Researcher: The target is a protein-serine/threonine phosphatase.

Target sequence: QHLLPPRTEQHIDKKCAVIDLDETLVHSSFKPIHNADFIVPVEIDGTVHQVYVLKRPHVDEYLKRMGEMYECILFTASLAKYADPVSDLLDKSGVFTTRLFRESCVFHRGNYVKDLSLIGRELNKVIIIDNSPASYIFHPDNAVPVISWFDDPTDTELLDLLPFLEAIAESDDVYSVLRTHGFTS

Starting minibinder: MLLKLFKENPEKFAEELMKLLKERGIGDISPEEAYEYLEDIKLYFKVFGFSGNEDEVIRIIKEIKKR

Structure prediction before any mutation:
């Protein structure tokens, strides 16, 4: 029916944060990266490929804070055989209560769209944090846009977003904060 | 869109890729290089779910060429 199971008691009073993986929390390549944080084997068409993964700066602190404020959902357009092992390595504390992969996206005009109306939470209590506007085209008023990350070790975007995310978490309605911020920026 | 083209006609994809890289100032590549990029690009799109727009293709190629 809905993409998410019923909320647990731990999350009953929390808003829902749908969080992207690639270029939001990590960046991955099939070419070797010096100092890769993880290397994940992924089988495609009978061939095992090594995927080299870099963690965005401050992602561990970011996820800890998000888990304290929100019910956190991983939602990615990528294949589970890649994203699930990466998430295991990235999210050792289990901040993501549910992981949603490509099959949960709606394919629309050449893009994988994360249709928030399908997740099973009230939309006025849901935000999506994603570097790709194509992902949230059905629900642009729920978006907290994130600058795409590839390898900049000085990036502070995840920490810079936290005060805003705290304000949303404490609001009665995500739209009251998101529309004010988007309109004035 | 380049994504459709590489699925339907690899030779034309290679031609369009060579044209794109020249237009964007990345330089000339051989047909063999274009076919190698095709295989890498297919892998990226398949695993990560990229839309296949020109900016994404260019970014992937720049990352591959970076050594």
């Amino acid at each position: 029916q809905h993409l998410l199971p019923p909320r647990t008691e731990q999350h009953i009073d929390k808003k829902c944060a749908v969080i992207d993986l690639d270029e939001t929390l990590v960046h991955s390549s099939f070419k070797p990266i010096h100092n890769a944080d993880f290397i994940v084997p992924v089988e495609i068409d009978g061939t095992v490929h090594q995927v080299y993964v870099l963690k965005r700066p401050h992602v561990d602190e970011y996820l800890k804070r998000m888990g304290e404020m929100y019910e956190c959902i991983l939602f990615t357009a990528s294949l589970a055989k890649y994203a699930d092992p990466v998430s295991d390595l990235l999210d050792k504390s289990g901040v993501f209560t549910t992981r949603l992969f490509r099959e949960s996206c709606v394919f629309h005009r050449g893009n994988y769209v994360k249709d928030l109306s399908l997740i099973g939470r009230e939309l006025n209590k849901v935000i999506i944090i994603d570097n790709s506007p194509a992902s949230y085209i059905f629900h642009p008023d729920n978006a907290v846009p994130v600058i795409s990350w590839f390898d900049d070790p000085t990036d502070t975007e995840l920490l810079d977003l936290l005060p805003f995310l705290e304000a949303i978490a404490e609001s009665d309605d995500v739209y009251s904060v998101l529309r004010t911020h988007g309109f004035t920026s | 869109m380049l994504l459709k083209l590489f699925k339907e006609n690899p030779e034309k994809f290679a031609e369009e890729l060579m044209k794109l890289l020249k237009e964007r100032g990345i330089g000339d590549i051989s047909p063999e290089e274009a076919y190698e990029y095709l295989e890498d690009i297919k892998l990226y799109f398949k695993v990560f779910g990229f839309s296949g727009n020109e900016d994404e293709v260019i970014r992937i190629i720049k990352e591959i060429k970076k050594r």

Modeller: All structures and outcomes here are computed predictions, not measurements.

Researcher: Would changing the binder's phenylalanine 48 to alanine, serine 51 to glycine and isoleucine 64 to methionine be a step backward?

Modeller: Yes, predicted binding worsens greatly, and the mutant has no reliable placement. In the starting design, our baseline, Phe48 on helix 3 rests against the target's Ser28, Phe30 and Tyr82. Alanine probably leaves a hollow there, though the other edits may contribute.

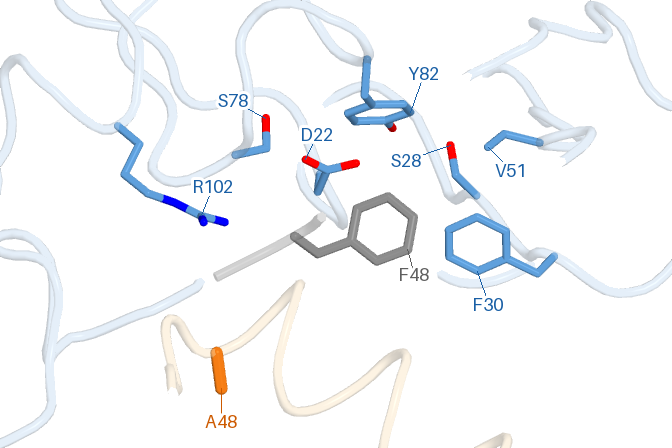
Phenylalanine 48 to alanine, overlaid on the baseline pose, with the old side chain gray, the new one orange and target residues, including Phe30 and Tyr82, blue. Only one of the repeated predictions is pictured each time, with dashes for its possible hydrogen bonds; some don't hold up in repeat predictions, and the text doesn't count them.

Researcher: What would you anticipate from valine 47 to glutamate, glutamate 63 to methionine and isoleucine 64 to valine?

Modeller: A steep predicted decline, with no trustworthy pose. The baseline's Val47 nestles among the target's Phe30, Ile44 and Tyr82, where burying a charge should be costly. Methionine also cannot reproduce Glu63's hydrogen bond to target His27.

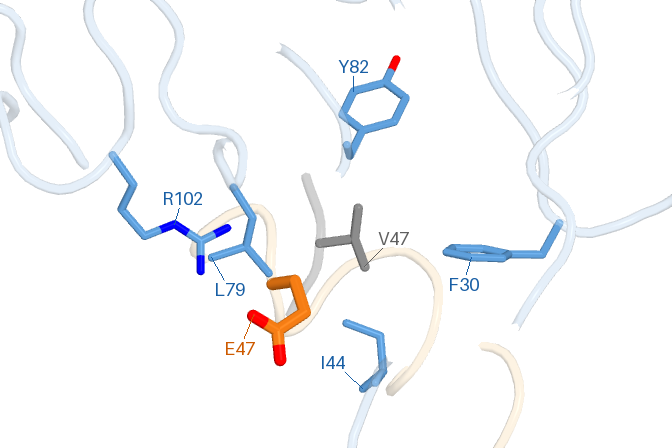
Valine 47 to glutamate, overlaid on the baseline pose near target Phe30, Ile44 and Tyr82.

Researcher: What are lysine 46 to aspartate, phenylalanine 50 to leucine and arginine 59 to asparagine likely to do?

Modeller: Likely nothing much to predicted binding, so the baseline stays. Position 46 swaps a salt bridge with target Asp45 for a nearby like charge, and position 59 largely lets go of target Phe150. The binder's Lys42 now pairs with Asp45, which may compensate.

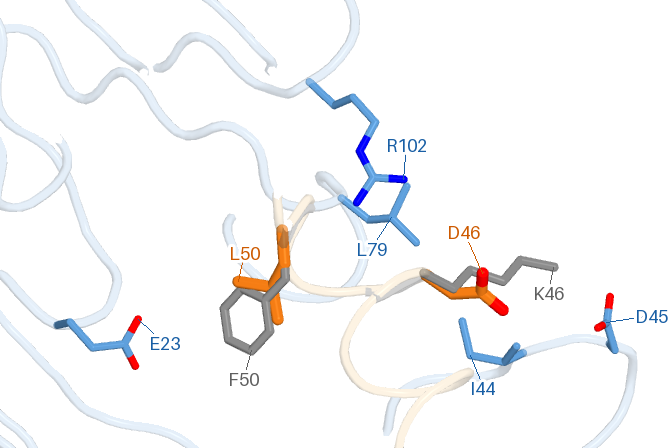
Lysine 46 to aspartate and phenylalanine 50 to leucine, with target Glu23, Asp45 and Arg102.

Researcher: Do lysine 46 to arginine, valine 47 to leucine and phenylalanine 48 to tyrosine strengthen the binder's hold?

Modeller: No, modelled binding gets weaker. Arg46 keeps the salt bridge and Leu47 adds contact with target Leu79. Tyr48 hydrogen-bonds to target Ser28 but leaves Phe30 for Asp22. The larger side chains may fit this patch less comfortably.

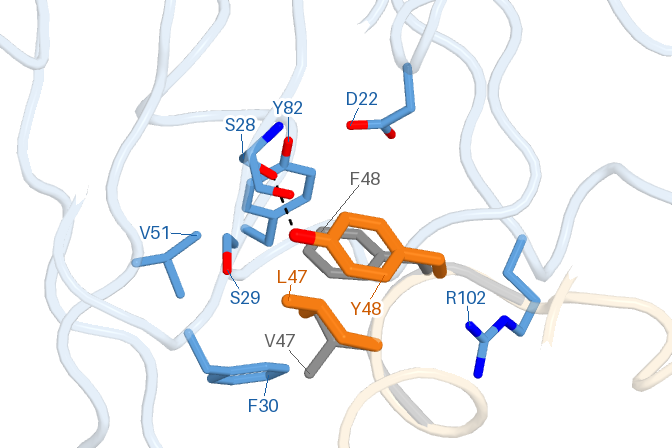
Valine 47 to leucine and phenylalanine 48 to tyrosine, with target Asp22, Ser28 and Phe30.

Researcher: Hypothetically, would leucine 43 to phenylalanine, arginine 59 to lysine and glutamate 63 to asparagine make binding worse or better?

Modeller: Worse, the prediction says. Phe43 keeps leucine's target partners, Phe30, Ile44 and His49. On helix 4, Lys59 still meets target Phe150 and Asn63 still bonds to His27, so the contacts don't explain the decline.

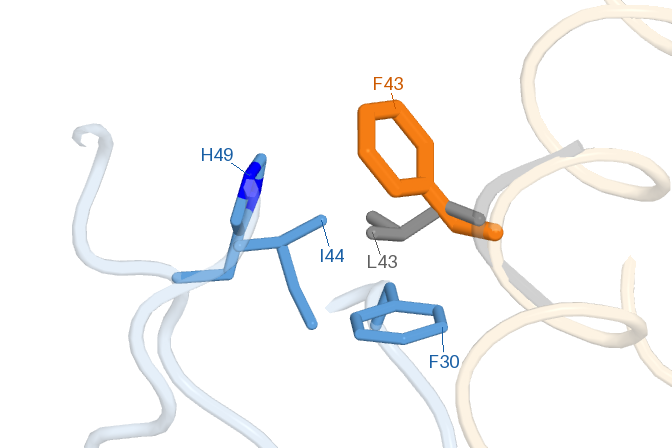
Leucine 43 to phenylalanine, with target Phe30, Ile44 and His49.

Researcher: Would leucine 43 to isoleucine, tyrosine 44 to histidine and phenylalanine 48 to aspartate set the binder back?

Modeller: Yes, predicted binding falls sharply, and no dependable pose emerges. All three original side chains lean on target Phe30. Aspartate puts a charge where an oily ring sat, a plausible cause, though not an isolated one.

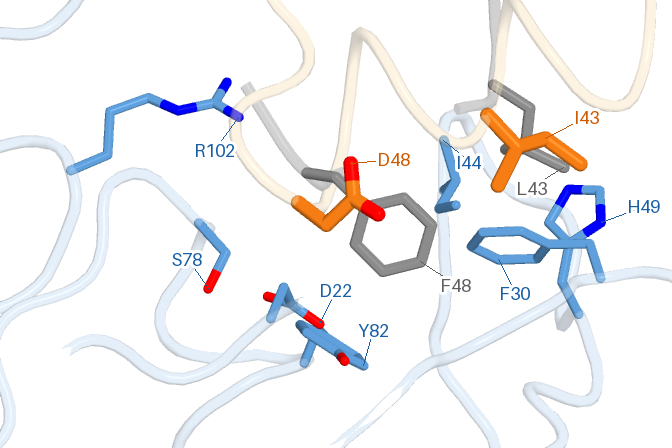
Phenylalanine 48 to aspartate and leucine 43 to isoleucine, with target Phe30, Ile44 and Tyr82.

Researcher: What would you expect from phenylalanine 45 to isoleucine, phenylalanine 48 to valine and glutamate 63 to aspartate?

Modeller: A decline in computed binding. Val48 still reaches the target's Phe30 and Tyr82, but Asp63 lies near target Asp151, which may repel it. The binder's Tyr44 also loses its hydrogen bonds to target Ser29 and the Phe30 backbone, and new bonds elsewhere apparently fail to compensate.

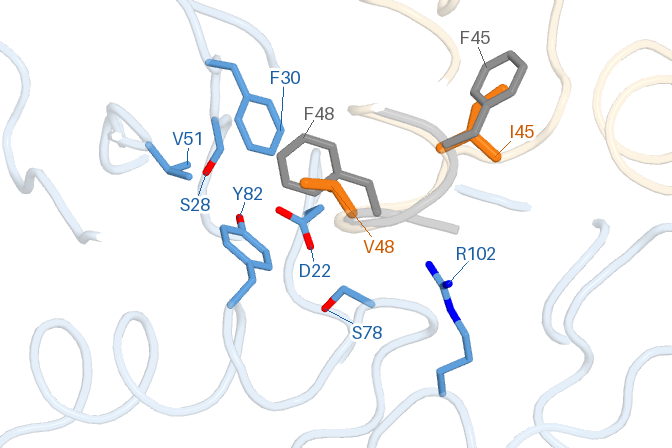
Phenylalanine 48 to valine and phenylalanine 45 to isoleucine, with target Phe30, Tyr82 and Arg102.

Researcher: What's the likely effect of aspartate 40 to tryptophan, valine 47 to isoleucine and phenylalanine 48 to aspartate?

Modeller: Greatly diminished binding is predicted, with the binder's position uncertain. Tryptophan cannot keep Asp40's salt bridge to target Lys31, and aspartate at 48 again seems ill suited to aromatic surroundings.

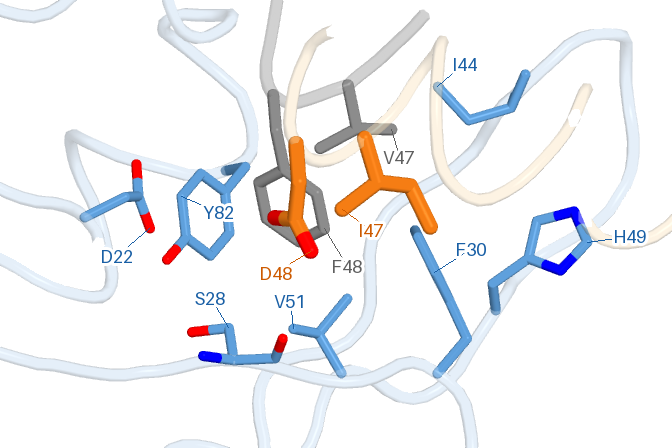
Valine 47 to isoleucine and phenylalanine 48 to aspartate, overlaid on the baseline pose near target Phe30 and Tyr82.

Researcher: Do proline 31 to lysine, phenylalanine 45 to isoleucine and lysine 46 to leucine tighten the binder's grip?

Modeller: Yes, predicted binding strengthens, and all three edits enter the baseline. Leu46 gives up the salt bridge with target Asp45 but lies against Leu79 as well as Ile44, perhaps extending the hydrophobic contact. The binder's Lys31 stays off the target and Ile45 only grazes target Arg102, yet either could matter through helix 3 itself.

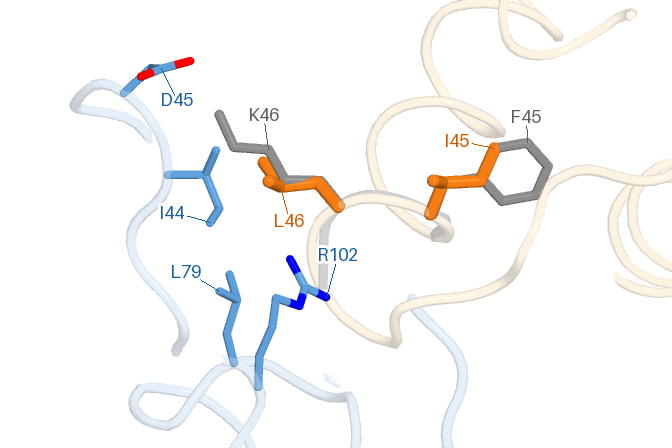
Lysine 46 to leucine and phenylalanine 45 to isoleucine, with target Ile44, Asp45, Leu79 and Arg102.

Researcher: Would leucine 21 to valine, aspartate 40 to threonine and isoleucine 64 to leucine make that baseline worse or better?

Modeller: Better in the prediction, so this mutant becomes the baseline. Val21, on helix 2, makes no lasting target contact. Thr40 drops the salt bridge to target Lys31, and Leu64 merely brushes that lysine. However, the backbones of binder Glu63 and Lys66 now hydrogen-bond to it, and Phe48 gains target Val51, suggesting the binder settles a little differently.

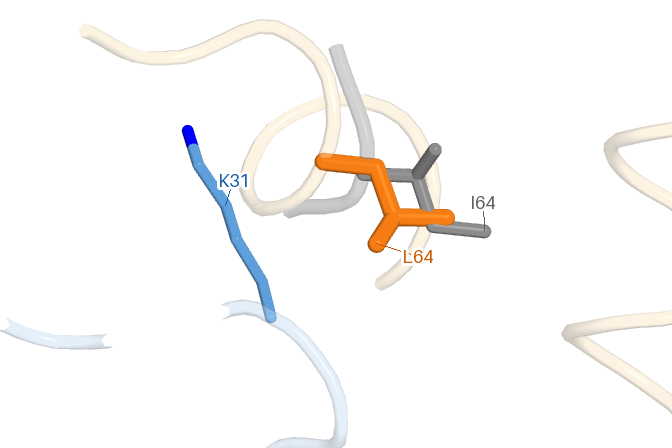
Isoleucine 64 to leucine, with target Lys31.

Researcher: Would methionine 1 to arginine, leucine 38 to arginine and lysine 65 to methionine be a step backward?

Modeller: No, the prediction is more like standing still, and the baseline is unchanged. Positions 1 and 38 have no stable target partner before or after, and either side chain at 65 just skims target Lys31.

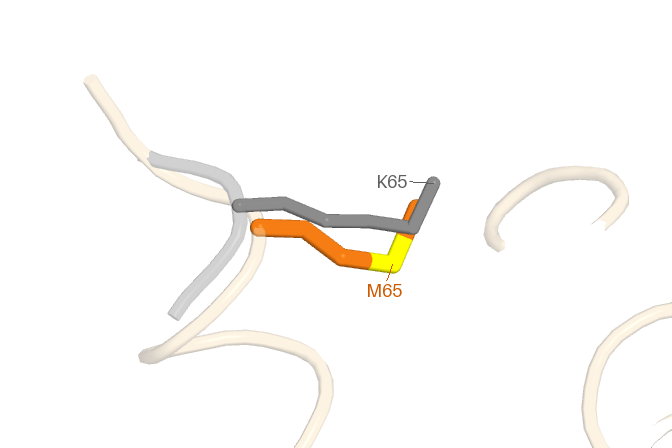
Lysine 65 to methionine, with no target residue near enough to draw.

Researcher: If you tried leucine 43 to tryptophan, arginine 59 to serine and glutamate 63 to threonine, what would you anticipate?

Modeller: A large drop in predicted binding. Trp43 keeps the same neighbours, but Ser59 loses target Phe150, and Thr63 loses the hydrogen bonds to target His27 and Lys31. Binder Tyr44 also sheds contacts. Extra bulk at 43, shorter side chains on helix 4, or both could be responsible.

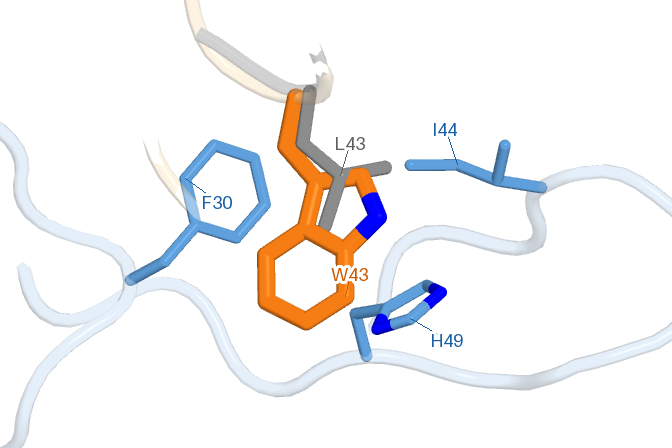
Leucine 43 to tryptophan, with target Phe30, Ile44 and His49.

Researcher: What are methionine 1 to arginine, tyrosine 44 to tryptophan and glycine 49 to alanine likely to do?

Modeller: Diminish predicted binding severely, leaving no convincing pose. Tryptophan is bulkier and lacks tyrosine's hydroxyl, so it may disrupt the bonds to target Ser29 and Phe30. Gly49 sits in a loop beside the target's Ala77, Arg102 and Tyr112, where even a methyl group might be awkward.

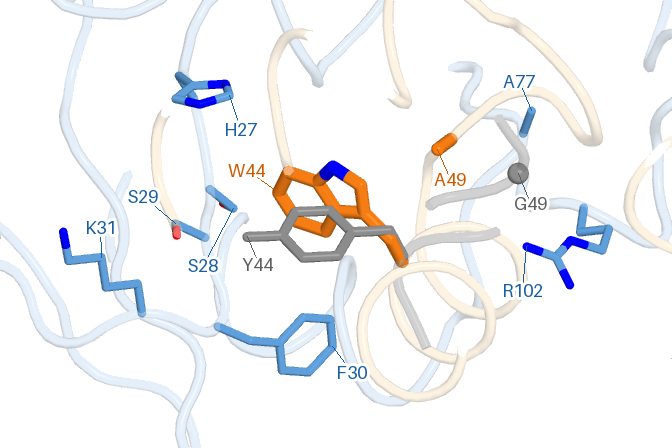
Tyrosine 44 to tryptophan and glycine 49 to alanine, overlaid on the baseline pose near target Ser29, Phe30 and Ala77.

Researcher: Do phenylalanine 48 to asparagine, arginine 59 to phenylalanine and lysine 65 to tryptophan strengthen the hold?

Modeller: No, modelled binding gets far weaker. Asn48 hydrogen-bonds to target Tyr82 but loses the ring's packing, and binder Tyr44 loses its hydrogen bonds. Phe59 adds contact with target His27, seemingly too little to offset this.

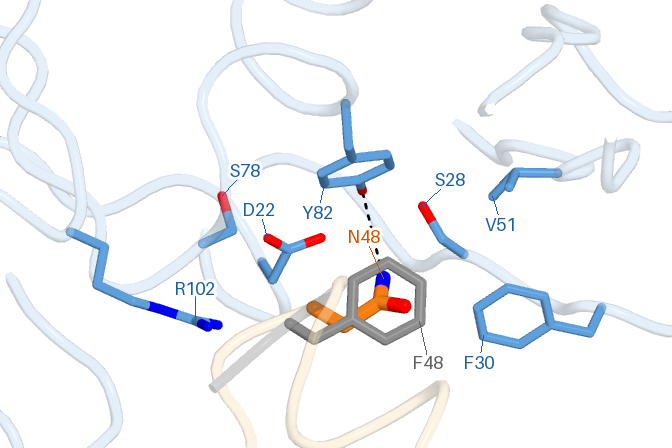
Phenylalanine 48 to asparagine, with target Phe30, Val51 and Tyr82.

Researcher: Hypothetically, would leucine 43 to isoleucine, isoleucine 45 to histidine and glutamate 63 to serine be worse or better?

Modeller: Much worse, by prediction. Ile43 retains only target Phe30, perhaps because it branches closer to the backbone. Ser63 no longer reaches target His27, and binder Lys66 loses its links to target Lys31 and Asp151. A backbone bond from His45 to target Arg102 doesn't rescue the mutant.

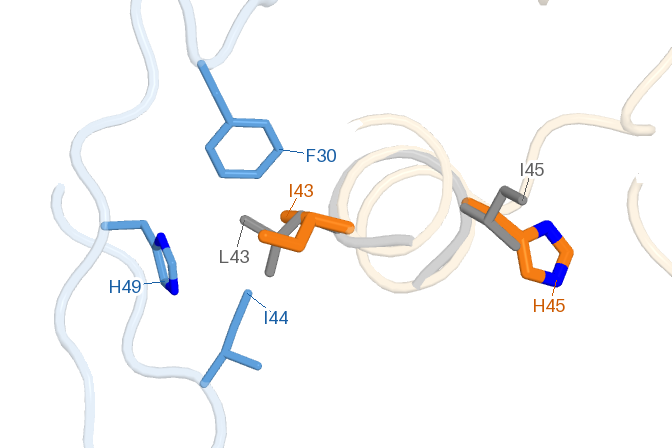
Leucine 43 to isoleucine and isoleucine 45 to histidine, with target Phe30, Ile44 and His49.

Researcher: Would tyrosine 44 to phenylalanine, serine 51 to threonine and glutamate 63 to glutamine be a step backward?

Modeller: Yes, a big one for predicted binding. Phe44 still rests on the target's Ser29 and Phe30 but cannot hydrogen-bond to them. Gln63 keeps its hydrogen bonds, though not its charge or packing against target His27, and Thr51 remains peripheral. The missing hydroxyl is a reasonable suspect, but position 63 may share the blame.

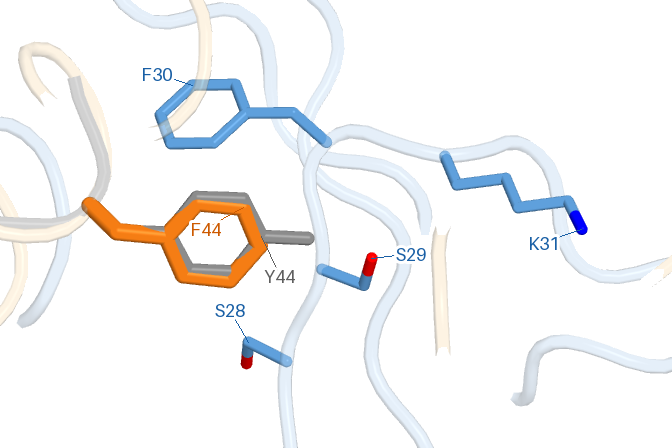
Tyrosine 44 to phenylalanine, with target Ser29 and Phe30.

Researcher: What would you anticipate from leucine 2 to phenylalanine, leucine 38 to lysine and leucine 46 to glutamate?

Modeller: Essentially no predicted change, so the baseline stands. Positions 2 and 38 don't engage the target. Glu46 loses target Leu79 but keeps Ile44 and its backbone bond to Arg102. That tolerance cautions against crediting Leu46 alone for the earlier gain.

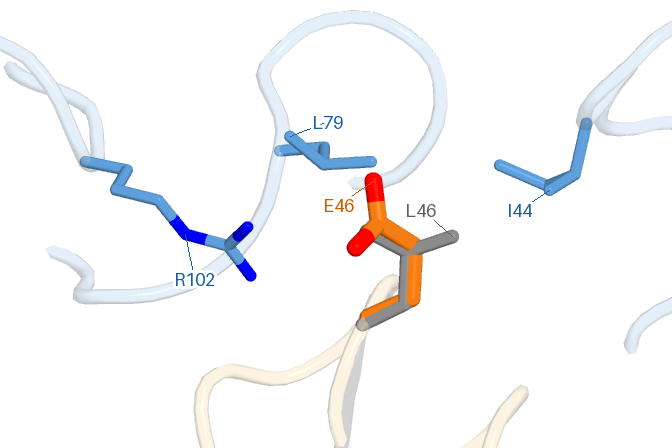
Leucine 46 to glutamate, with target Ile44, Leu79 and Arg102.

Researcher: Which design comes out best overall?

Modeller: The one combining leucine 21 to valine, proline 31 to lysine, aspartate 40 to threonine, phenylalanine 45 to isoleucine, lysine 46 to leucine and isoleucine 64 to leucine. It is predicted to bind far better than the start, with a confidently modelled interface.

Final sequence: MLLKLFKENPEKFAEELMKLVKERGIGDISKEEAYEYLETIKLYILVFGFSGNEDEVIRIIKELKKR

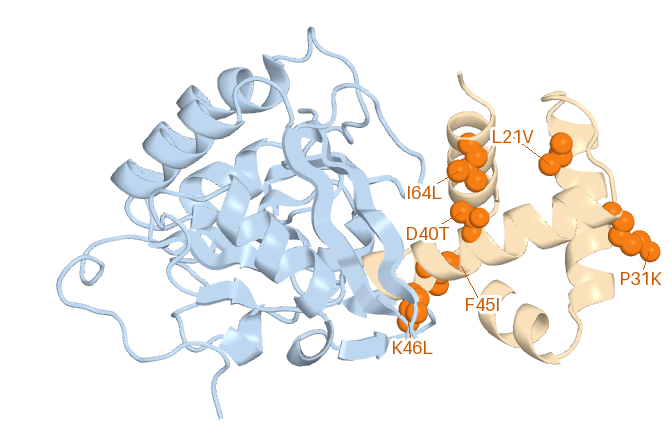
The final complex, with the target pale blue, the binder pale orange and side chains that differ from the start as orange spheres.

Researcher: So what does this target want from a binder?

Modeller: The predictions favor a closely fitted hydrophobic face on helix 3, with Leu43, Val47 and Phe48 covering the target's patch around Phe30, Ile44 and Tyr82. Beside them, they favor tyrosine at binder position 44, hydrogen-bonding to target Ser29 and the Phe30 backbone. Further along the binder, Arg59 meets target Phe150, Glu63 bonds to target His27, and Lys66 pairs with target Asp151.

Binder position 46 is permissive, perhaps because its bond to target Arg102 uses the backbone, and the starting salt bridges at 40 and 46 appear dispensable. The predictions disfavor small or polar residues at 48, charge at 47, reshaping 43, and replacing Tyr44 or Glu63, though each preference is inferred from grouped edits. Both predicted gains leave those central residues intact and change the positions around them.